Target, phosphoribosylformylglycinamidine synthase from Heliomicrobium: MVKAKVIITVKTGFRDPQREALEQRLRKGGEGSNPRAASSPLFTRNGSGLPAAPAIPVVPAGLRTGRYVEFLVDTDDMEAARRQAEEFCRQRLLNEVLEAFTCEIEPLSN

Starting binder, a nanobody: QVQLQESGGGLVQPGGSLRLSCAASGTTLSLNVVGWYRQAPGKERELVASINALDHTLYAESVEGRFTISRDNVKNTLYLQMNSLKPEDTAMYYCRDNATKSWGQGTQVTVSS

This is the structural model for those sequences.
Amino acid sequence: MVKAKVIITVKTGFRDPQREALEQRLRKGGEGSNPRAASSPLFTRNGSGLPAAPAIPVVPAGLRTGRYVEFLVDTDDMEAARRQAEEFCRQRLLNEVLEAFTCEIEPLSN
Amino acid sequence: QVQLQESGGGLVQPGGSLRLSCAASGTTLSLNVVGWYRQAPGKERELVASINALDHTLYAESVEGRFTISRDNVKNTLYLQMNSLKPEDTAMYYCRDNATKSWGQGTQVTVSS
């Protein structure tokens, strides 16, 4: 038996309402989050008040979301396992008109 | 033998509603990726809505918020609830079962003012 590890995402260039909603929430939270905290008189203890450099943007570039599914395939033939796993995905888990997927096959048997 | 039979199409005024049905035999819709497609005269067939075995749904941008795909596992029937219909929704509507690569014969939806 082998393991199929599948990642499913909305195709690049297509709208993804869940990703868009998350980006909007992060953008609003980052823009409206206490912008005065670092510059208020209570926080200017050394007289500079300069904020630390940000580690990451409020909305990182290239943000994507997706689904992970894994399952076992009852065969030792890696190429047959890939074909069977991919066909299972197309039949039951995703629609390739709007979604893309990657499928990795991982041996389990000794 | 797989059979898909659409029904529920008709003539409706803009802003109206229709509910399409697709009764299936020879396949179990709840286990498969199934969906509604439409084809207007002179255009290519396009995906309208899709639902998979995990009940995840996908919609074309043009129908998002107006149409709802669902299914009844006991009756083995796929549905499309169409609200706020527009003249641009006029088309022949087909159901498809991706697991069997089967199509129904289609049901006509006409939205005219």

The site centers on the target's helical Q91, R92 and L93 and the loop residues L94, N95, V97 and L98, with R15, R67 and E99 also in contact. Numbering is sequential along each chain, not by an antibody scheme. Nothing here is measured in a lab: every structure and effect is computed. Substitutions are always in the binder, and each variant is compared with the reference, the best design so far.

## Positions 53, 56 and 99

What do A53D, H56Y and A99Y together do to predicted binding? They impair it greatly, leaving no reliable pose. The original residues contact the target's R92, R67 and Q91 respectively, and no single substitution can be blamed.

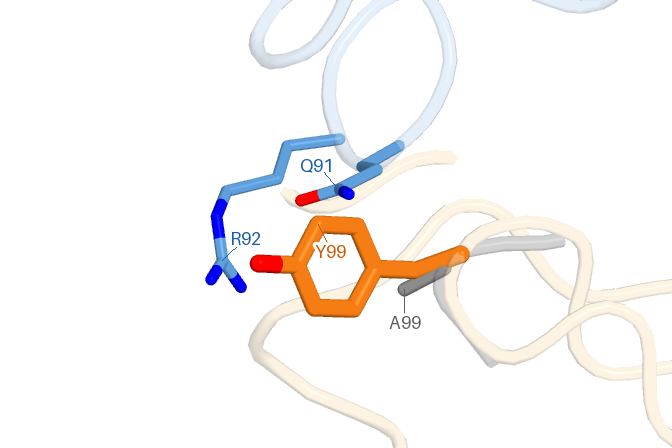
A99Y near the target's Q91 and R92, laid onto the earlier pose, with the old side chain gray, the new orange and the target blue. The close-ups each come from a single predicted structure, whose polar contacts are dashed; the description keeps to bonds found in a majority of the models.

## Tryptophan at 53

Does A53W tighten or loosen the modelled complex? It tightens it, and the variant becomes the reference. This CDR2 position trades its backbone hydrogen bond and packing with the target's R92 for packing on L93. The binder's H56 gains a hydrogen bond to target D16, while its V33 loses one to target Q91, so the benefit may come from a shifted fit.

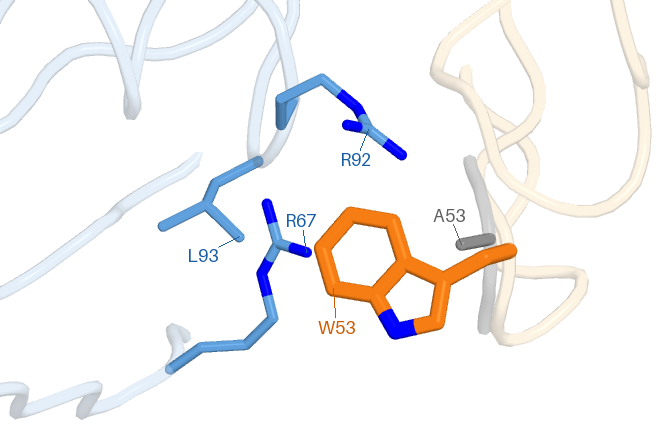
A53W with target R67, R92 and L93, the old binder laid onto the new pose.

## Positions 32, 50 and 53

How is predicted binding affected by N32F, S50G and W53F? Very negatively, with no credible pose. Phenylalanine cannot reproduce N32's hydrogen bond to the target's R92, but the three effects cannot be separated.

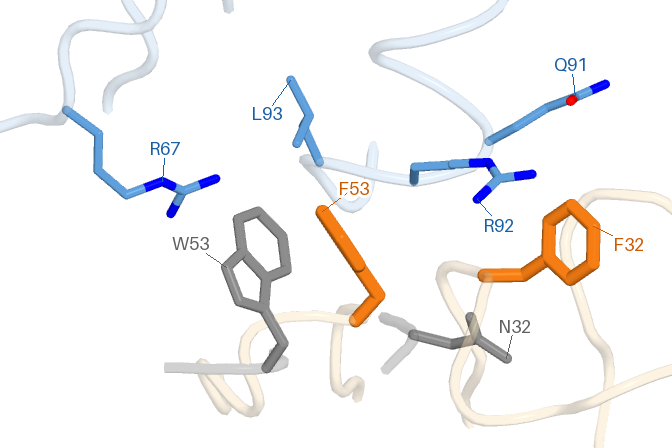
W53F and N32F with target R67, Q91, R92 and L93.

## Positions 33, 52 and 99

Do V33T, N52S and A99K cost any predicted binding? No, they gain some, and all three carry forward. In CDR1, V33 only packs on the target's L93 to N95, whereas T33 hydrogen-bonds to the backbone of Q91 through L94. Threonine keeps valine's shape but adds a hydroxyl, which plausibly suits that exposed backbone. S52 packs on target L93, and K99 packs on Q91, where alanine made a backbone bond. The credit belongs to the set.

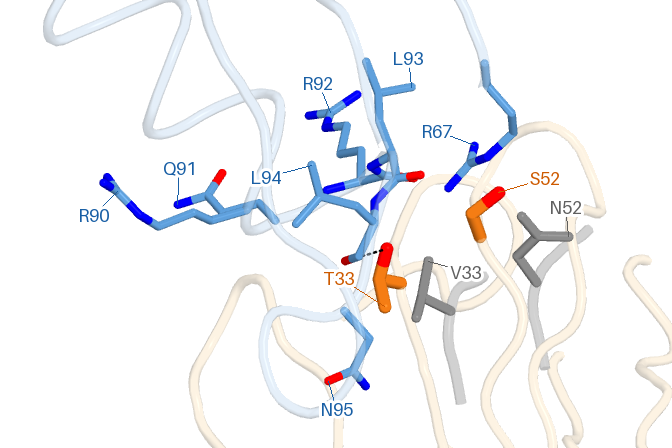
V33T and N52S with target R67 and R90 through N95.

## Tyrosine at 56

What does H56Y alone do to predicted binding? It impairs it. Either ring packs on the target's R67, but the binder's L54 and N98 lose their packing on target L93 and Q91. The larger ring may nudge the binder out of place.

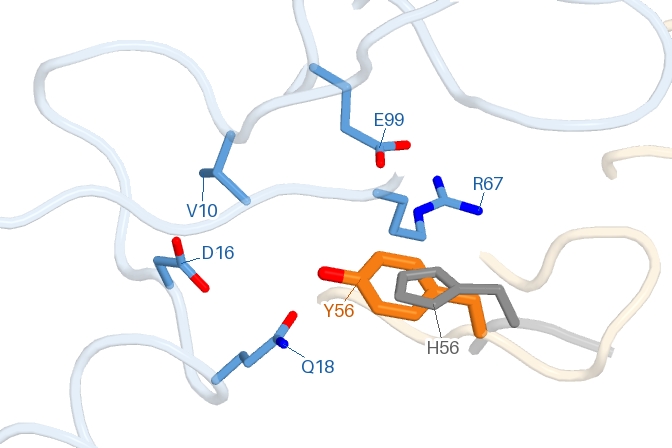
H56Y with target D16, Q18, R67 and E99.

## Positions 33, 52 and 56

Do T33Y, S52W and H56E tighten or loosen the modelled complex? They loosen it sharply, and no dependable pose emerges. Two small residues beside the target's L93 become bulky aromatics, so crowding is plausible, though the new charge at 56 could also matter.

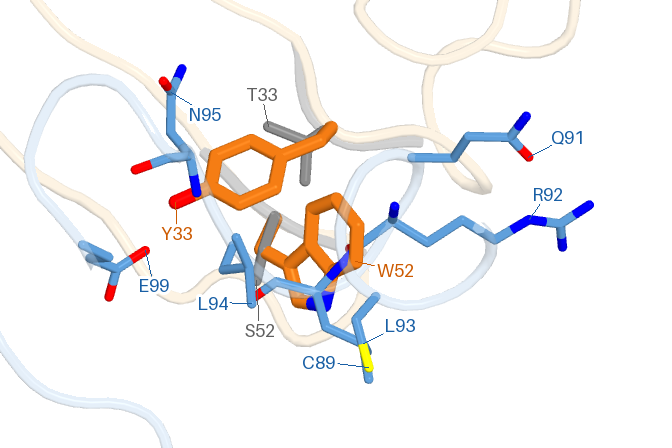
T33Y and S52W near target Q91 through N95, laid onto the earlier pose.

## Phenylalanine at 54

How is predicted binding affected by L54F? Negatively. Both side chains pack on the target's L93, so the ring adds no partner, and the contacts do not explain the decline.

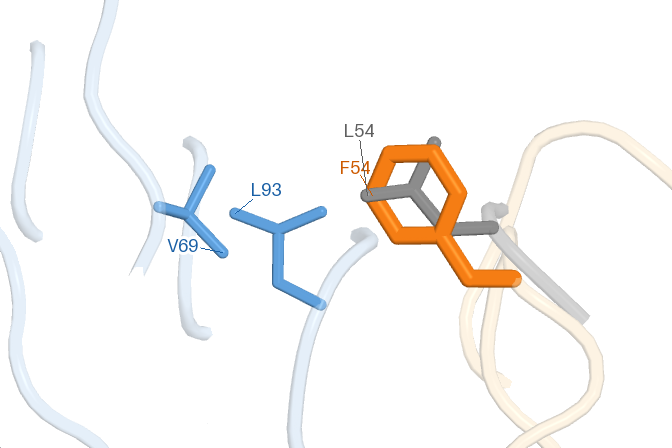
L54F with target V69 and L93.

## Asparagine at 33

Does T33N cost any predicted binding? Yes, a great deal, and the pose becomes uncertain. Asparagine is polar too, but its amide reaches farther than threonine's hydroxyl and probably fits the target's R92 to L94 backbone less well.

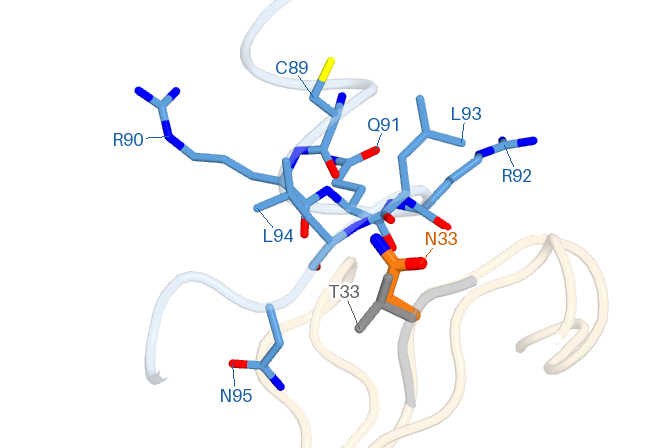
T33N near target R90 through N95, laid onto the earlier pose.

## Threonine at 99

What does K99T do to predicted binding? It impairs it severely, with no trustworthy pose. K99, in CDR3, packs on the target's Q91. Lost reach is an incomplete explanation, since the shorter alanine also contacts Q91 in earlier designs.

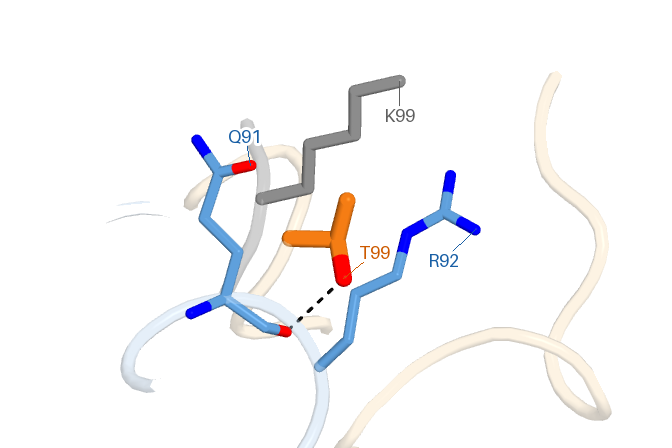
K99T with target Q91 and R92.

## Positions 32, 33 and 99

Do N32Y, T33Y and K99N tighten or loosen the modelled complex? They loosen it greatly, and no pose is convincing. All three positions face the target's Q91. Losing T33's hydrogen bonds is a likely contributor, though this variant does not isolate it.

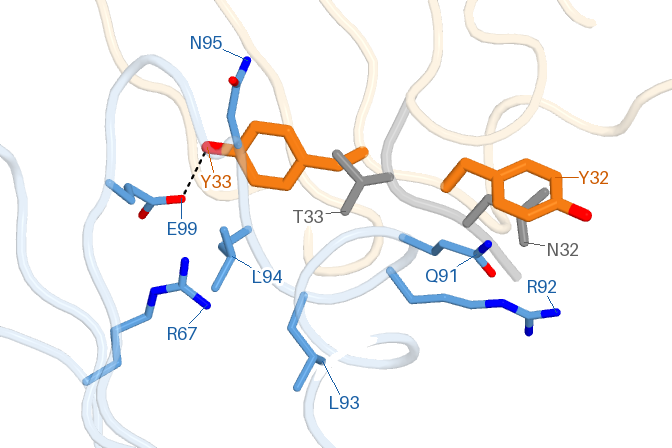
T33Y and N32Y with target R67 and Q91 through N95.

## Aspartate at 50

How is predicted binding affected by S50D? Very negatively: the binder finds no reliable placement. S50, in CDR2, hydrogen-bonds to the target's N95 and packs against it. A larger, charged group may be hard to accommodate at such close quarters.

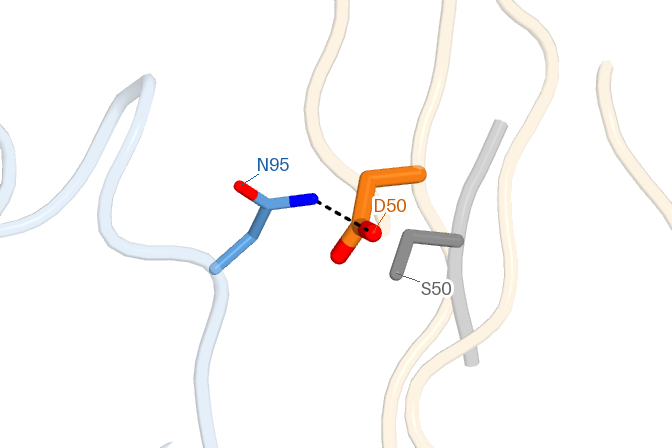
S50D with target N95.

## Isoleucine at 58

Does L58I cost any predicted binding? Yes. Both isomers pack on the target's L98 and E99. At target L93, however, the binder's L54 loses its packing while S52 gains a hydrogen bond, suggesting that the different branching shifts CDR2.

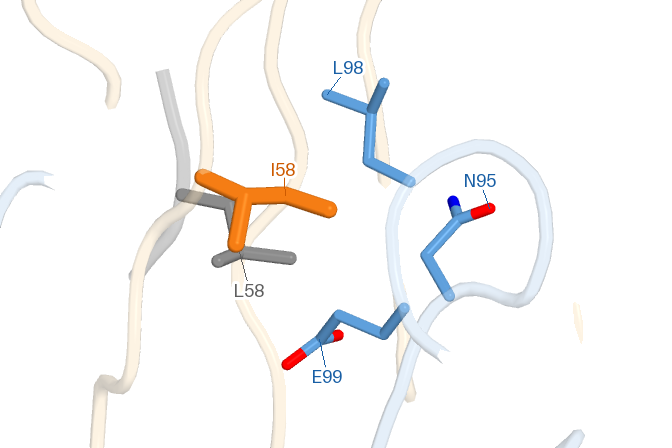
L58I with target N95, L98 and E99.

## Glutamine at 33

What does T33Q do to predicted binding? It impairs it. Glutamine keeps the hydrogen bonds to the target's Q91 and L94 but loses those to R92 and L93. The binder's S50 and N98 also lose theirs, to target N95 and R90. The longer side chain seems to disturb the whole network.

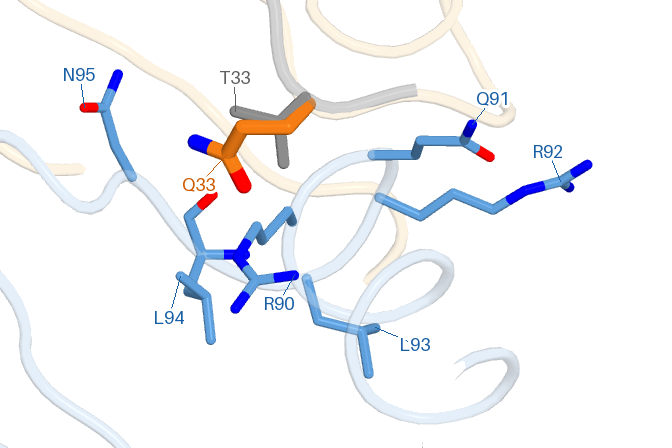
T33Q with target R90 through N95.

## Alanine at 53

Does W53A tighten or loosen the modelled complex? It tightens it, and this reversion becomes the reference. Alanine gives up packing on the target's F88 and L93 but keeps its packing and backbone bond with R92. The binder's N32 and K99 gain contacts with R92, and its E64 forms a salt bridge with target R15. Tryptophan's earlier advantage apparently depends on the residues around it, which have since changed.

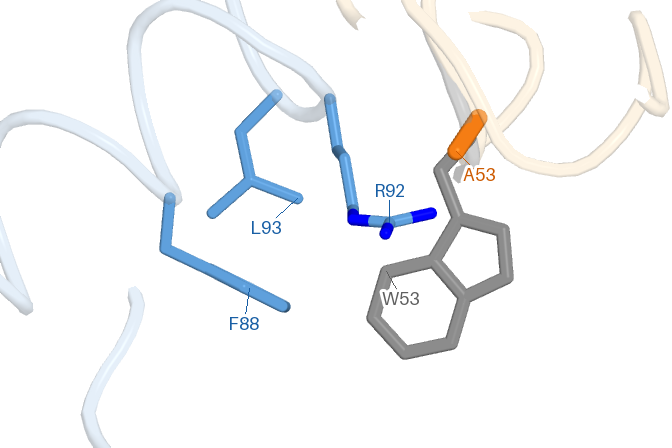
W53A with target F88, R92 and L93.

## Positions 50, 59 and 101

How is predicted binding affected by S50A, Y59F and K101W? Very negatively, with no credible pose. Y59 and K101 only graze the target's L98 and E87. That makes S50's lost hydrogen bond to target N95 the natural suspect, but an unproven one.

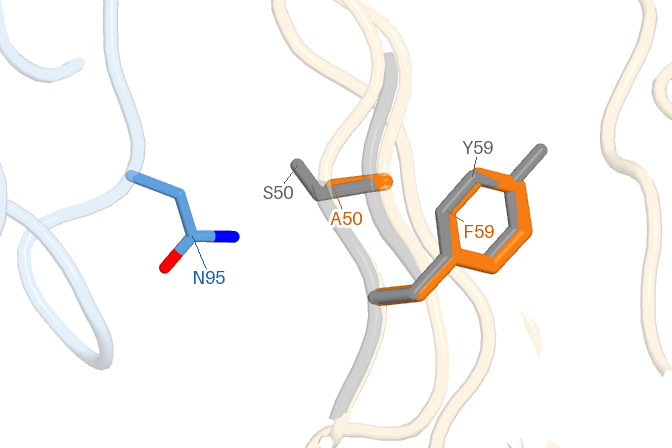
S50A and Y59F with target N95, laid onto the earlier pose.

## Glutamate at 99

Does K99E cost any predicted binding? No, it holds about level, and the reference keeps lysine. Glutamate still packs on the target's Q91 and replaces a like-charge pairing with a salt bridge to R92. The binder's E64 loses its bridge to target R15, which may offset the gain.

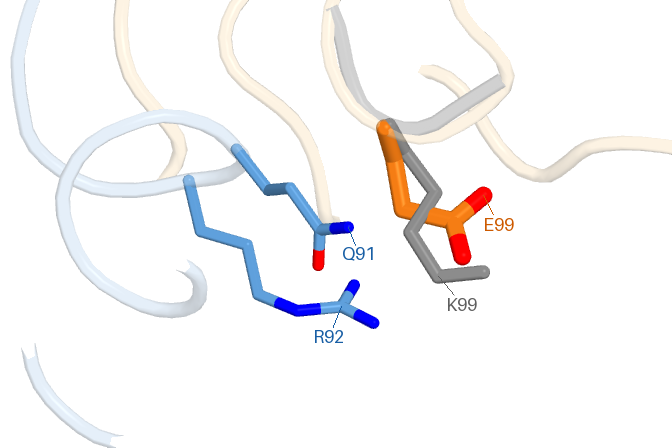
K99E with target Q91 and R92.

## Phenylalanine at 58

What does L58F do to predicted binding? It impairs it greatly. The ring keeps leucine's packing on the target's L98 and E99 and also reaches V10, while the binder's N98 loses its hydrogen bond to target R90. These changes hardly explain so large a drop.

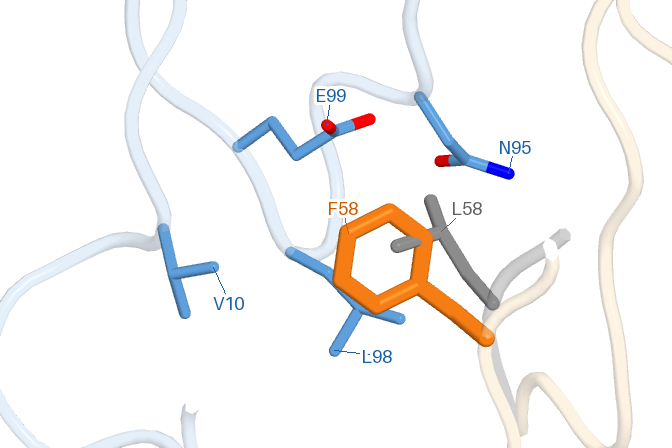
L58F with target V10, N95, L98 and E99.

## Asparagine at 33 beside A53

With alanine at 53, does T33N tighten or loosen the modelled complex? It loosens it, though this time a pose forms. Like glutamine, asparagine loses the hydrogen bonds to the target's R92 and L93 backbone, and the binder's S50 and N98 again lose theirs. Polarity alone appears insufficient.

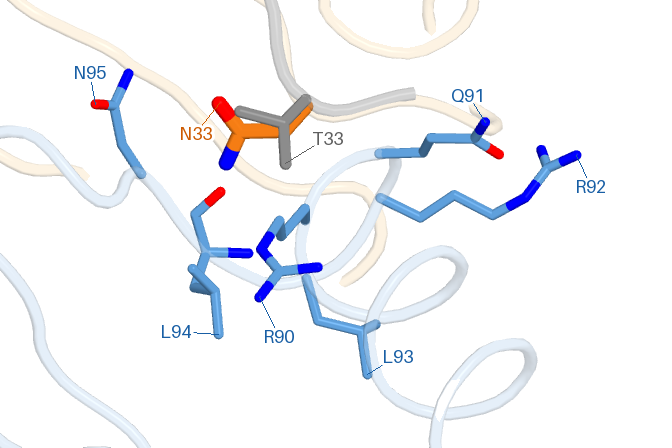
T33N with target R90 through N95.

## Isoleucine at 31

How is predicted binding affected by L31I? Hardly at all, so the reference stands. This CDR1 residue bonds to the target's R92 through its own backbone, which either side chain allows. The salt bridge from binder E64 to target R15 disappears with no evident cost.

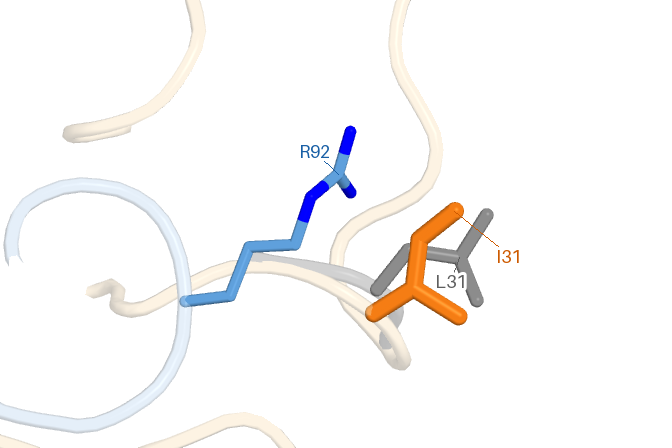
L31I with target R92.

## What the target wants

The best design is the reference produced by W53A: QVQLQESGGGLVQPGGSLRLSCAASGTTLSLNTVGWYRQAPGKERELVASISALDHTLYAESVEGRFTISRDNVKNTLYLQMNSLKPEDTAMYYCRDNKTKSWGQGTQVTVSS

It differs from the start by V33T, N52S and A99K, and its predicted binding is far better, with a confidently modelled interface.

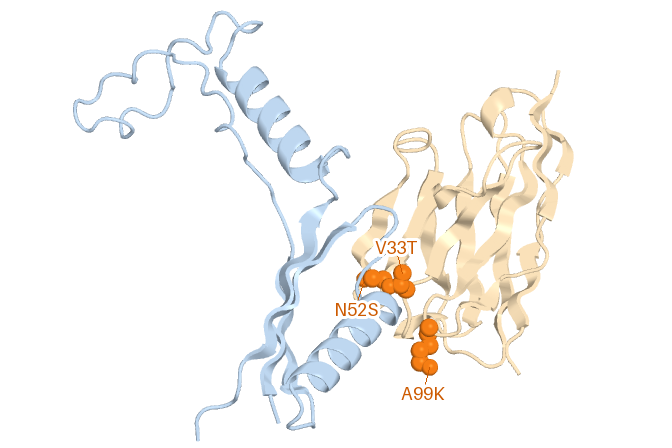
The final complex, with the target pale blue, the binder pale orange and side chains that differ from the start as orange spheres.

The predictions favor a binder that hydrogen-bonds along the target's Q91 to N95 stretch. Threonine at binder position 33 anchors this network, and both amides tried there do worse. A small hydroxyl at 50 joins the binder's Y37 in bonding to target N95. Beside target R92 and L93, the favored arrangement pairs N32 with small residues at 52 and 53.

Around this core, the models prefer leucine at 54 against target L93, leucine at 58 against L98 and E99, and histidine at 56 against R67. Position 99 accepts lysine or glutamate beside target Q91, and 31 accepts leucine or isoleucine. The predictions argue against aspartate at 50, isoleucine at 58, threonine at 99, and larger aromatics at 54, 56 or 58, even where they add a contact.